The target was a DUF3846 domain-containing protein from Bacillota, possibly a single domain of it. The site lay mainly on strands and neighboring loops, mixing acidic side chains, hydrophobic patches and exposed backbone.

Target sequence: MKVVYVEPNKVAEIRNIDSGLKSMQKVVGGYIEAIYPFSDPVAIICNEEGKINSLELNRGLADDNGDLYEIIAGSFFICLARPDSEDFEGLTDELASKYLEIFKYPEVFMMENRKLVSLKWGKN

Starting binder, a 115-residue nanobody: EVQLVESGGGLVQAGESLRLSCAASGSISRRSWMGWYRQPPGKQREGVAAINFLGHTWYAESVKGRFAISKANAKNTVYLQMNSLRPEDTAVYYCKVNLSVYNYWGQGTQVTVSS

The two are predicted to dock like this:
């Protein structure tokens, strides 16, 4: 299945992975969890224990005000999560291109005025 | 465990409106979508509308502009307002919660739209 694959400190990429729980667990390096932060029928699949196991911080999720509400630790990917399916599926080319751009550049995180903020690196 | 209770189904005439409610017994978080799905007679179950914790919505093309999904986070409740109902909207409507990698379904409520 086609996914957008995101590693810490690396530019995001489109990758094909095998479907199924074992493949997804191998990609994130542990037990998986899913997050649904977008209006599109997609899921972020990440390591359930990434922060507990002190995995490297990867990308932030921000609300409409630009305030971070989530930081994903470790490698993650985005896949299709259709409302009428119980299975995760490969992205369409359109969705893959969209989310590749959203997560393209690696981020660094710092405290600024007692707020956690992120800065993208490698953006032109 | 999440338990889901649907209400608001029934028999109506084409062009009329109905409002479905779904109450969830568990906490809803950024790791969840709540949604409405339907199974028309003799057909596979299909997605209708969904909403996440932040209020982002999704709609099937067949219902855009006619149906509206909303939520009351304090009550863990999701509503489906169905306007301009058509006979093809006749189905059993199910509430669903996608909590992380787990799916929880209600028992369904019948909606019948007569011409």
């Amino acid at each position: 299945m086609k996914v957008v694959y995101v590693e810490p400190n690396k530019v995001a990429e489109i990758r094909n992975i095998d479907s199924g729980l074992k493949s997804m667990q191998k990609v994130v390096g542990g037990y998986i969890e899913a997050i649904y932060p977008f209006s599109d029928p997609v899921a972020i699949i990440c390591n359930e224990e990434g922060k507990i196991n002190s995995l490297e911080l990867n990308r932030g999720l921000a609300d409409d005000n630009g305030d971070l509400y989530e930081i994903i630790a470790g490698s993650f990917f985005i896949c299709l999560a259709r409302p009428d399916s119980e299975d995760f599926e490969g992205l369409t080319d359109e969705l893959a291109s969209k989310y590749l751009e959203i997560f393209k550049y690696p981020e660094v995180f710092m405290m600024e005025n007692r707020k956690l903020v992120s800065l993208k690196w490698g953006k032109n | 465990e999440v338990q889901l209770v649907e209400s608001g189904g029934g028999l109506v005439q084409a062009g009329e409106s109905l409002r479905l409610s779904c109450a969830a017994s568990g906490s809803i978080s950024r790791r969840s979508w709540m949604g409405w799905y339907r199974q028309p007679p003799g057909k596979q179950r299909e997605g209708v509308a969904a909403i996440n914790f932040l209020g982002h919505t999704w709609y099937a093309e067949s219902v855009k502009g006619r149906f509206a999904i909303s939520k009351a986070n304090a009550k863990n409740t999701v509503y489906l307002q169905m306007n301009s109902l058509r006979p093809e909207d006749t189905a059993v409507y199910y509430c669903k919660v996608n909590l992380s990698v787990y799916n929880y379904w209600g028992q369904g409520t019948q909606v019948t739209v007569s011409s």

Every structure and outcome here was computed, and none was measured. Numbering is sequential along each chain, with no antibody scheme. Target residues are labeled as such, and all others belong to the binder.

## Candidate 1

Arg31Asn replaced a CDR1 arginine that formed salt bridges with target Glu33 and Glu70. According to the structural model, the swap left binding about the same. Asn31 found no lasting partner, which suggests that those bridges contributed little, as is common for ion pairs exposed to water. The starting sequence remained the working design.

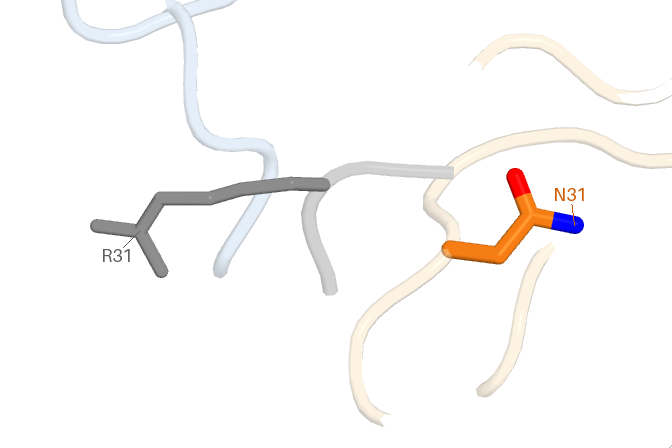
Arg31Asn, with the old side chain (gray) overlaid on the new (orange) and no target residue (otherwise blue) near enough to draw. These views use one predicted model apiece and draw its polar contacts as dashes; the discussion ignores those that don't recur across predictions.

## Candidate 2

In the working design, Arg30 lay against target Tyr69, Arg31 held its salt bridges, Ser32 grazed target Tyr36, and Ser100 hydrogen-bonded to target Ala34 and Tyr36. Consider Arg30Gly + Arg31Val + Ser32Gly + Ser100Asp, which was predicted to leave binding roughly alone and was not kept.

Asp100 preserved both hydrogen bonds and rested against target Glu33. The arginine contacts disappeared, Trp33 shifted from target Tyr36 to Pro41, and CDR2 gained contacts with target Ser39, so gains may have offset losses.

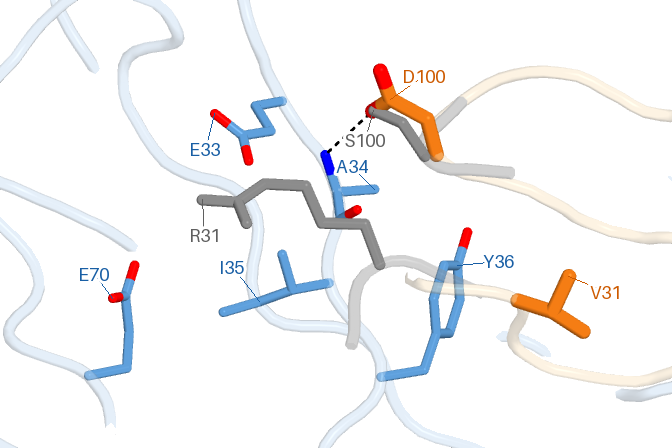
Ser100Asp and Arg31Val with target Glu33, Ala34, Tyr36 and Glu70.

## Candidate 3

Trp33Ile + Lys96Val changed a tryptophan packed against target Tyr36 and a CDR3 lysine at the fringe of target Pro83 and Ser85. This variant's predicted engagement with the target faded. No reliable bound arrangement emerged. Losing the broad indole ring is a plausible cause, though the swaps were not separated.

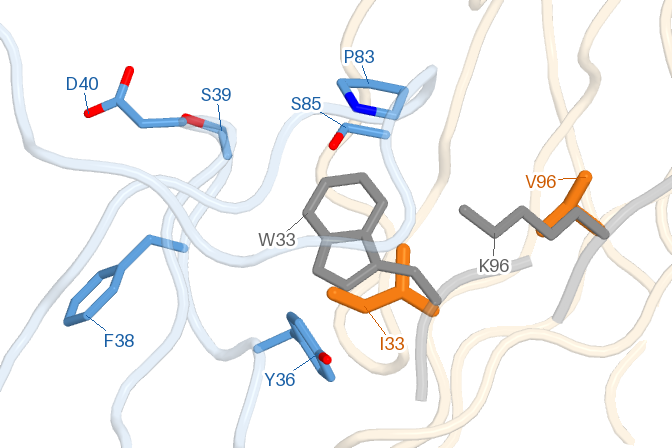
Trp33Ile + Lys96Val laid onto the earlier pose, with target Tyr36, Pro83 and Ser85.

## Candidate 4

Ser29Asp added a negative charge at a CDR1 position with no stable target contact. In the predictions, the variant performed better than the working design and took its place.

Asp29 made no steady contact either, but neighboring Arg30 gained a salt bridge to target Glu33 and a backbone-to-backbone hydrogen bond with target Tyr36. The benefit was probably indirect, through the way the loop presented Arg30.

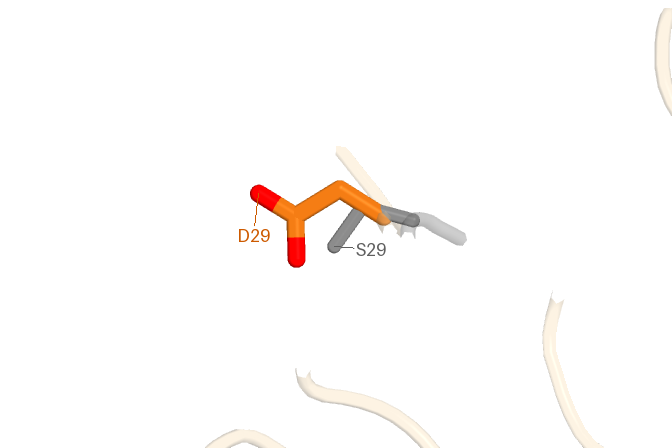
Ser29Asp, with no target residue close enough to show.

## Candidate 5

Trp33Phe + Ser100Arg altered the tryptophan, now against target Tyr36 and Pro83, and the CDR3 serine bonded to target Ala34 and Tyr36. The expected effect on affinity was strongly detrimental.

The binder could not be placed with confidence. Arginine might seem suited to an acidic site, but it may not fit so close to the target's backbone. Phenylalanine also offered less surface than tryptophan.

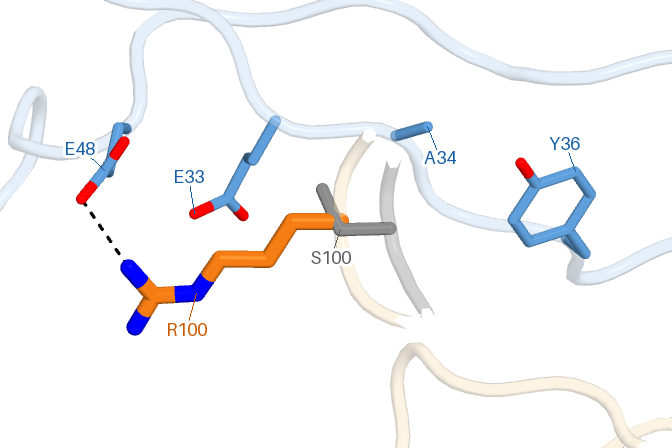
Ser100Arg with target Glu33, Ala34, Tyr36 and Glu48.

## Candidate 6

Next came Arg30Pro + Lys96Arg + Asn98Val + Asn103Met. Arg30 engaged target Glu33, Ile35, Tyr36 and Glu70, and Lys96 skimmed the target's Pro83 loop. Asn98 hydrogen-bonded to target Tyr36, while Asn103 leaned on target Glu86. Introduced into this binder, the set was a large predicted setback for binding.

There was no dependable pose to inspect. Proline lacks both arginine's charge and a backbone NH, and valine's side chain cannot hydrogen-bond, so several interactions may have suffered together.

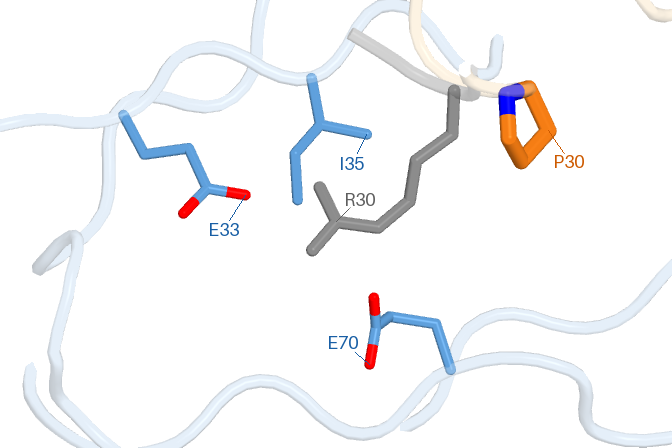
Arg30Pro with target Glu33, Ile35 and Glu70.

## Candidate 7

Ser32Asn enlarged a CDR1 residue that only brushed target Tyr36. According to the structural model, it decreased binding. The bound geometry was uncertain, but a loss from this swap alone suggests limited room beside the tyrosine, or a loop sensitive to what sits here.

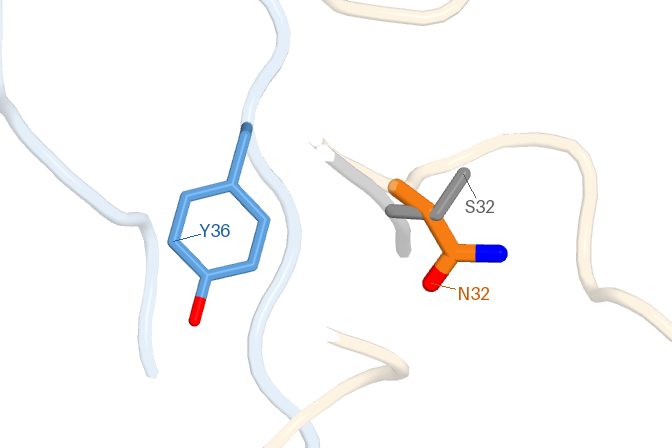
Ser32Asn beside target Tyr36.

## Candidate 8

Ile28 and Phe53 had no steady target partners, His56 packed and hydrogen-bonded at target Phe38 and Ser39, and Val101 sat against target Ile32 and Phe88. Consider Ile28Leu + Phe53Asn + His56Thr + Val101Ile, which improved predicted binding and became the working design.

Leu28 and Asn53 stayed out of contact, Thr56 packed against target Ser39, and Ile101 kept valine's partners. The salt bridge to target Glu33 passed from Arg30 to Arg31, and Asn52 lost its bond to target Tyr36. Isoleucine may have covered the hydrophobic patch better, but the contacts do not clearly explain the gain.

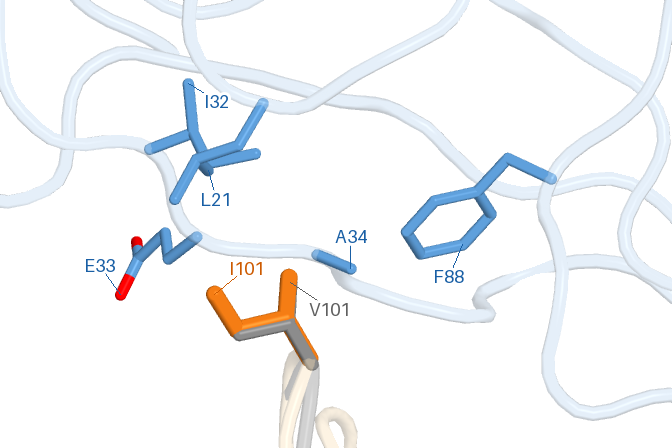
Val101Ile with target Leu21, Ile32 and Phe88.

## Candidate 9

Arg31Gln + Ser32Asn + Leu54Ser + Ser100Tyr spanned all three CDRs. Arg31 contacted target Glu33 and Ile35, Ser32 and Leu54 lightly touched target Tyr36 and Pro37 respectively, and Ser100 held its usual hydrogen bonds. The variant's modelled engagement faded sharply.

No convincing complex formed. Ser32Asn had already been unfavorable alone, and a tyrosine at position 100 could have added crowding.

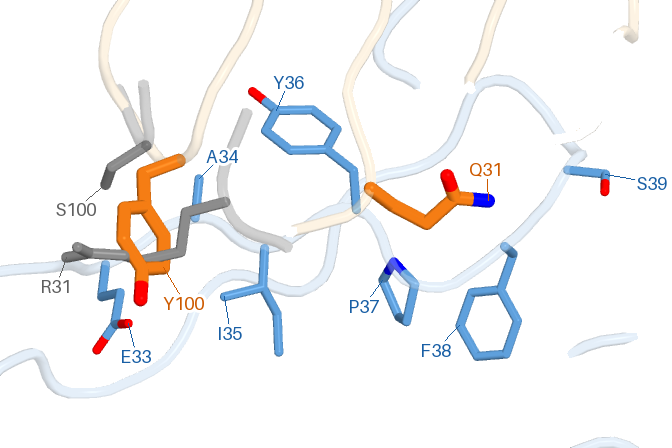
Ser100Tyr and Arg31Gln with target residues Glu33 through Ser39.

## Candidate 10

Arg31Tyr + Ala50Gly + Leu54Tyr + Ser100Asp revisited three of those positions and included Ala50, which just reached target Pro83. Against the target, the variant was computed to perform far worse than the working design.

Without a trustworthy pose, the cause stayed open. Asp100 had been tolerated in candidate 2, so the new aromatic rings, the flexible glycine or the different background may have mattered.

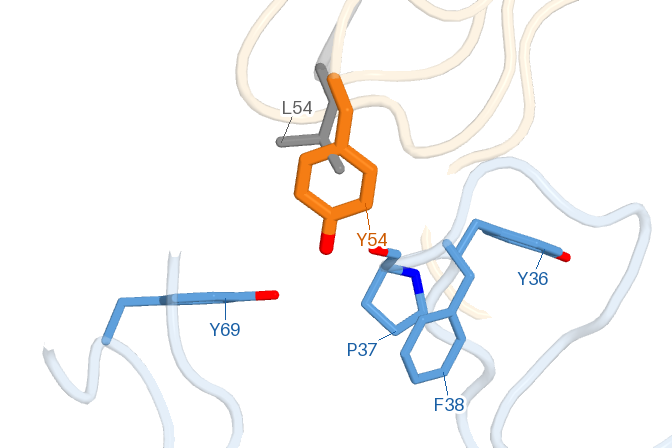
Leu54Tyr laid onto the earlier pose, with target Tyr36, Pro37, Phe38 and Tyr69.

## Candidate 11

Ser32Gly + Asn98Gln changed two neighbors of target Tyr36: Ser32 grazed it, while Asn98 packed against it and hydrogen-bonded to it. The expected effect on affinity was strongly beneficial, and both swaps joined the working design.

The new residues kept those same contacts. Elsewhere, Trp33 gained packing against target Pro41 and a hydrogen bond to the backbone of target Ala81. Arg30 took back the bridge to target Glu33 but lost its backbone bond to target Tyr36, and Arg31 left target Ile35. A smaller residue at 32 and a longer amide at 98 may together have let the interface settle more snugly.

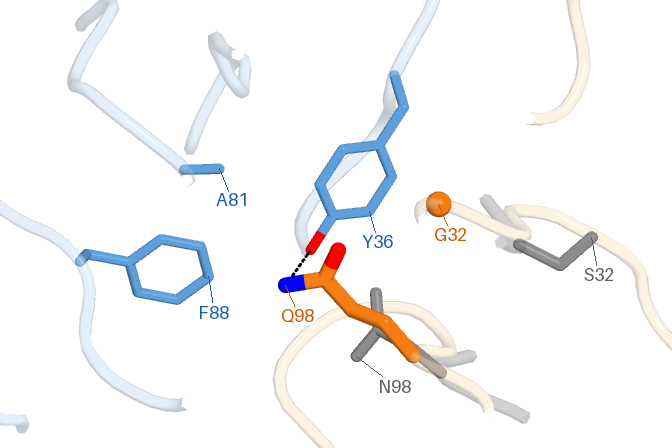
Asn98Gln and Ser32Gly with target Tyr36, Ala81 and Phe88.

## Candidate 12

Arg31His + Gly32Asp + Thr56Ala + Gln98Glu replaced two residues marginally touching target Tyr36, a threonine near target Ser39, and the glutamine bonded to that tyrosine. Introduced into this binder, the combination was a major setback for predicted binding.

Glu98 lost the hydrogen bond, His31 and Asp32 had no steady contacts, and Ala56 packed against target Ser39. Arg30 lost its bridge to target Glu33, and Trp33 moved from target Pro41 to Tyr36. Added negative charge near an acidic surface may have contributed.

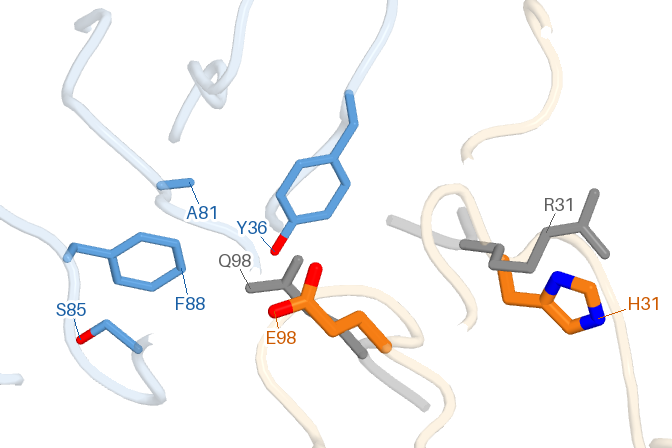
Gln98Glu and Arg31His with target Tyr36, Ala81, Ser85 and Phe88.

## Candidate 13

Ser100Tyr changed only the serine that bonded to the backbone of target Ala34 and, through its own backbone, to target Tyr36. The variant's predicted engagement fell steeply.

No reliable pose remained, probably because the ring could not fit where the chains ran so close. This swap alone could therefore have accounted for candidate 9.

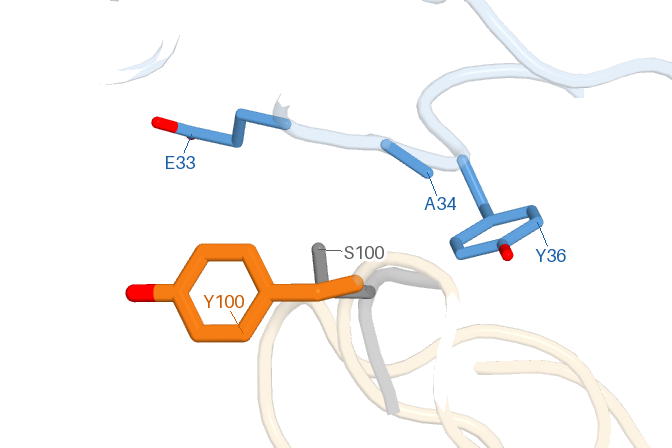
Ser100Tyr with target Glu33, Ala34 and Tyr36.

## Candidate 14

Arg31 now only skimmed target Tyr36, whereas Trp33 contacted target Pro41, Ala81 and Pro83. Consider Arg31Asn + Trp33Leu, which greatly worsened modelled binding.

Asn31 still skimmed the tyrosine, but Leu33 retained only target Pro83, and framework Tyr37 traded its bonds to target Asp84 and Ser85 for one to that proline. Arg31Asn had been neutral in the starting design, so the likelier cause was losing the indole's flat surface and hydrogen-bonding NH.

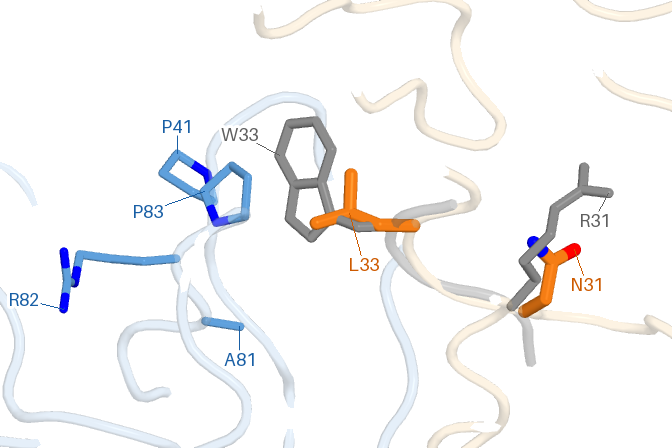
Trp33Leu and Arg31Asn with target Pro41, Ala81, Arg82 and Pro83.

## Candidate 15

Ala50Lys + Asn52Ser + Leu54Gly + Ser100Asp mostly concerned CDR2. Ala50 bordered target Pro83, Asn52 bonded to the backbone of target Ser39, Leu54 covered target Phe38 and Ser39, and Ser100 held target Ala34 and Tyr36. The variant was predicted to perform far worse than the working design.

Its placement was unresolved. Crowding by lysine, serine's shorter reach and the loss of leucine's packing were all possible causes, and Asp100 could not be excluded.

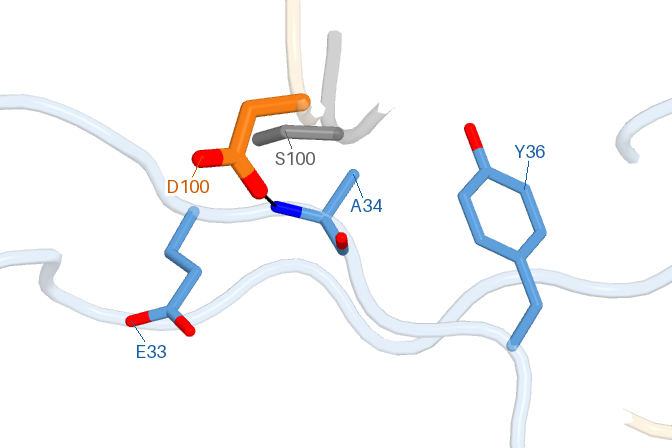
Ser100Asp with target Glu33, Ala34 and Tyr36.

## Candidate 16

Trp58Val shrank a CDR2 residue lying against target Pro83 and Asp84. According to the structural model, it greatly decreased binding.

Val58 scarcely reached target Pro83. Trp33 lost its bond to target Ala81, and Tyr37 lost those to target Asp84 and Ser85, although Tyr37 and Lys96 gained bonds to the backbone of target Pro83. The large ring probably kept this target loop seated against several binder residues.

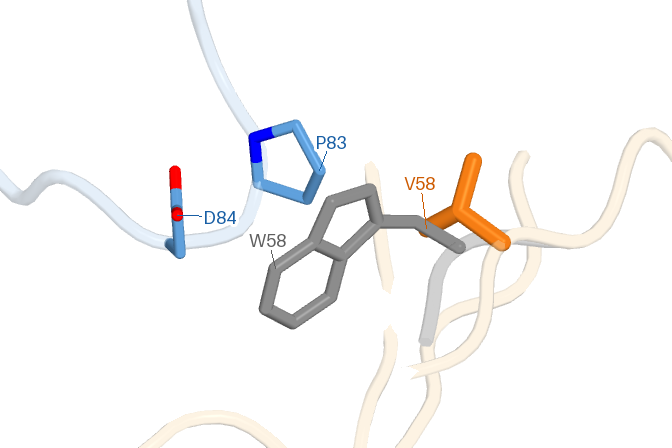
Trp58Val with target Pro83 and Asp84.

## The resulting design

The best design was candidate 11, predicted to bind far better than the start, with a confidently modelled interface. It carried Ile28Leu + Ser29Asp + Ser32Gly + Phe53Asn + His56Thr + Asn98Gln + Val101Ile.

Final sequence: EVQLVESGGGLVQAGESLRLSCAASGSLDRRGWMGWYRQPPGKQREGVAAINNLGTTWYAESVKGRFAISKANAKNTVYLQMNSLRPEDTAVYYCKVQLSIYNYWGQGTQVTVSS

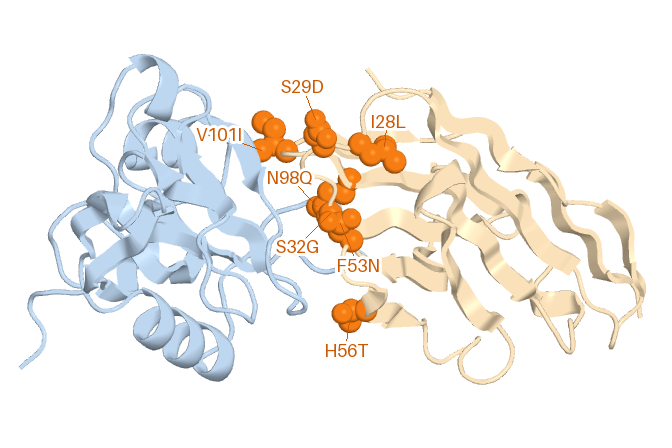
The final complex, with the target pale blue, the binder pale orange and the side chains changed from the start as orange spheres.

## What the target wants

The predictions favored tryptophans at 33 and 58 against the proline-bearing target loops, and every candidate that shrank either fared worse. Around them, Tyr37 and Asn52 bonded to target backbone, Leu54 covered target Phe38, and Asn103 and Trp105 met target Glu86, though none of these was tested alone.

Along the target's Ile32 to Tyr36 stretch, the models favored a small hydrogen-bonding residue at 100, with serine the safest. The best design paired this with glycine at 32, a neutral glutamine at 98 and a hydrophobic isoleucine at 101, each introduced alongside other swaps. Charge depended on position: Asp29 helped without touching the target, Arg30 paired with target Glu33, and Arg31 was replaceable at the start.

The predictions argued against bulky residues at 100, asparagine at 32, smaller side chains at 33 or 58 and, less certainly, acids at 32 and 98 beside target Tyr36.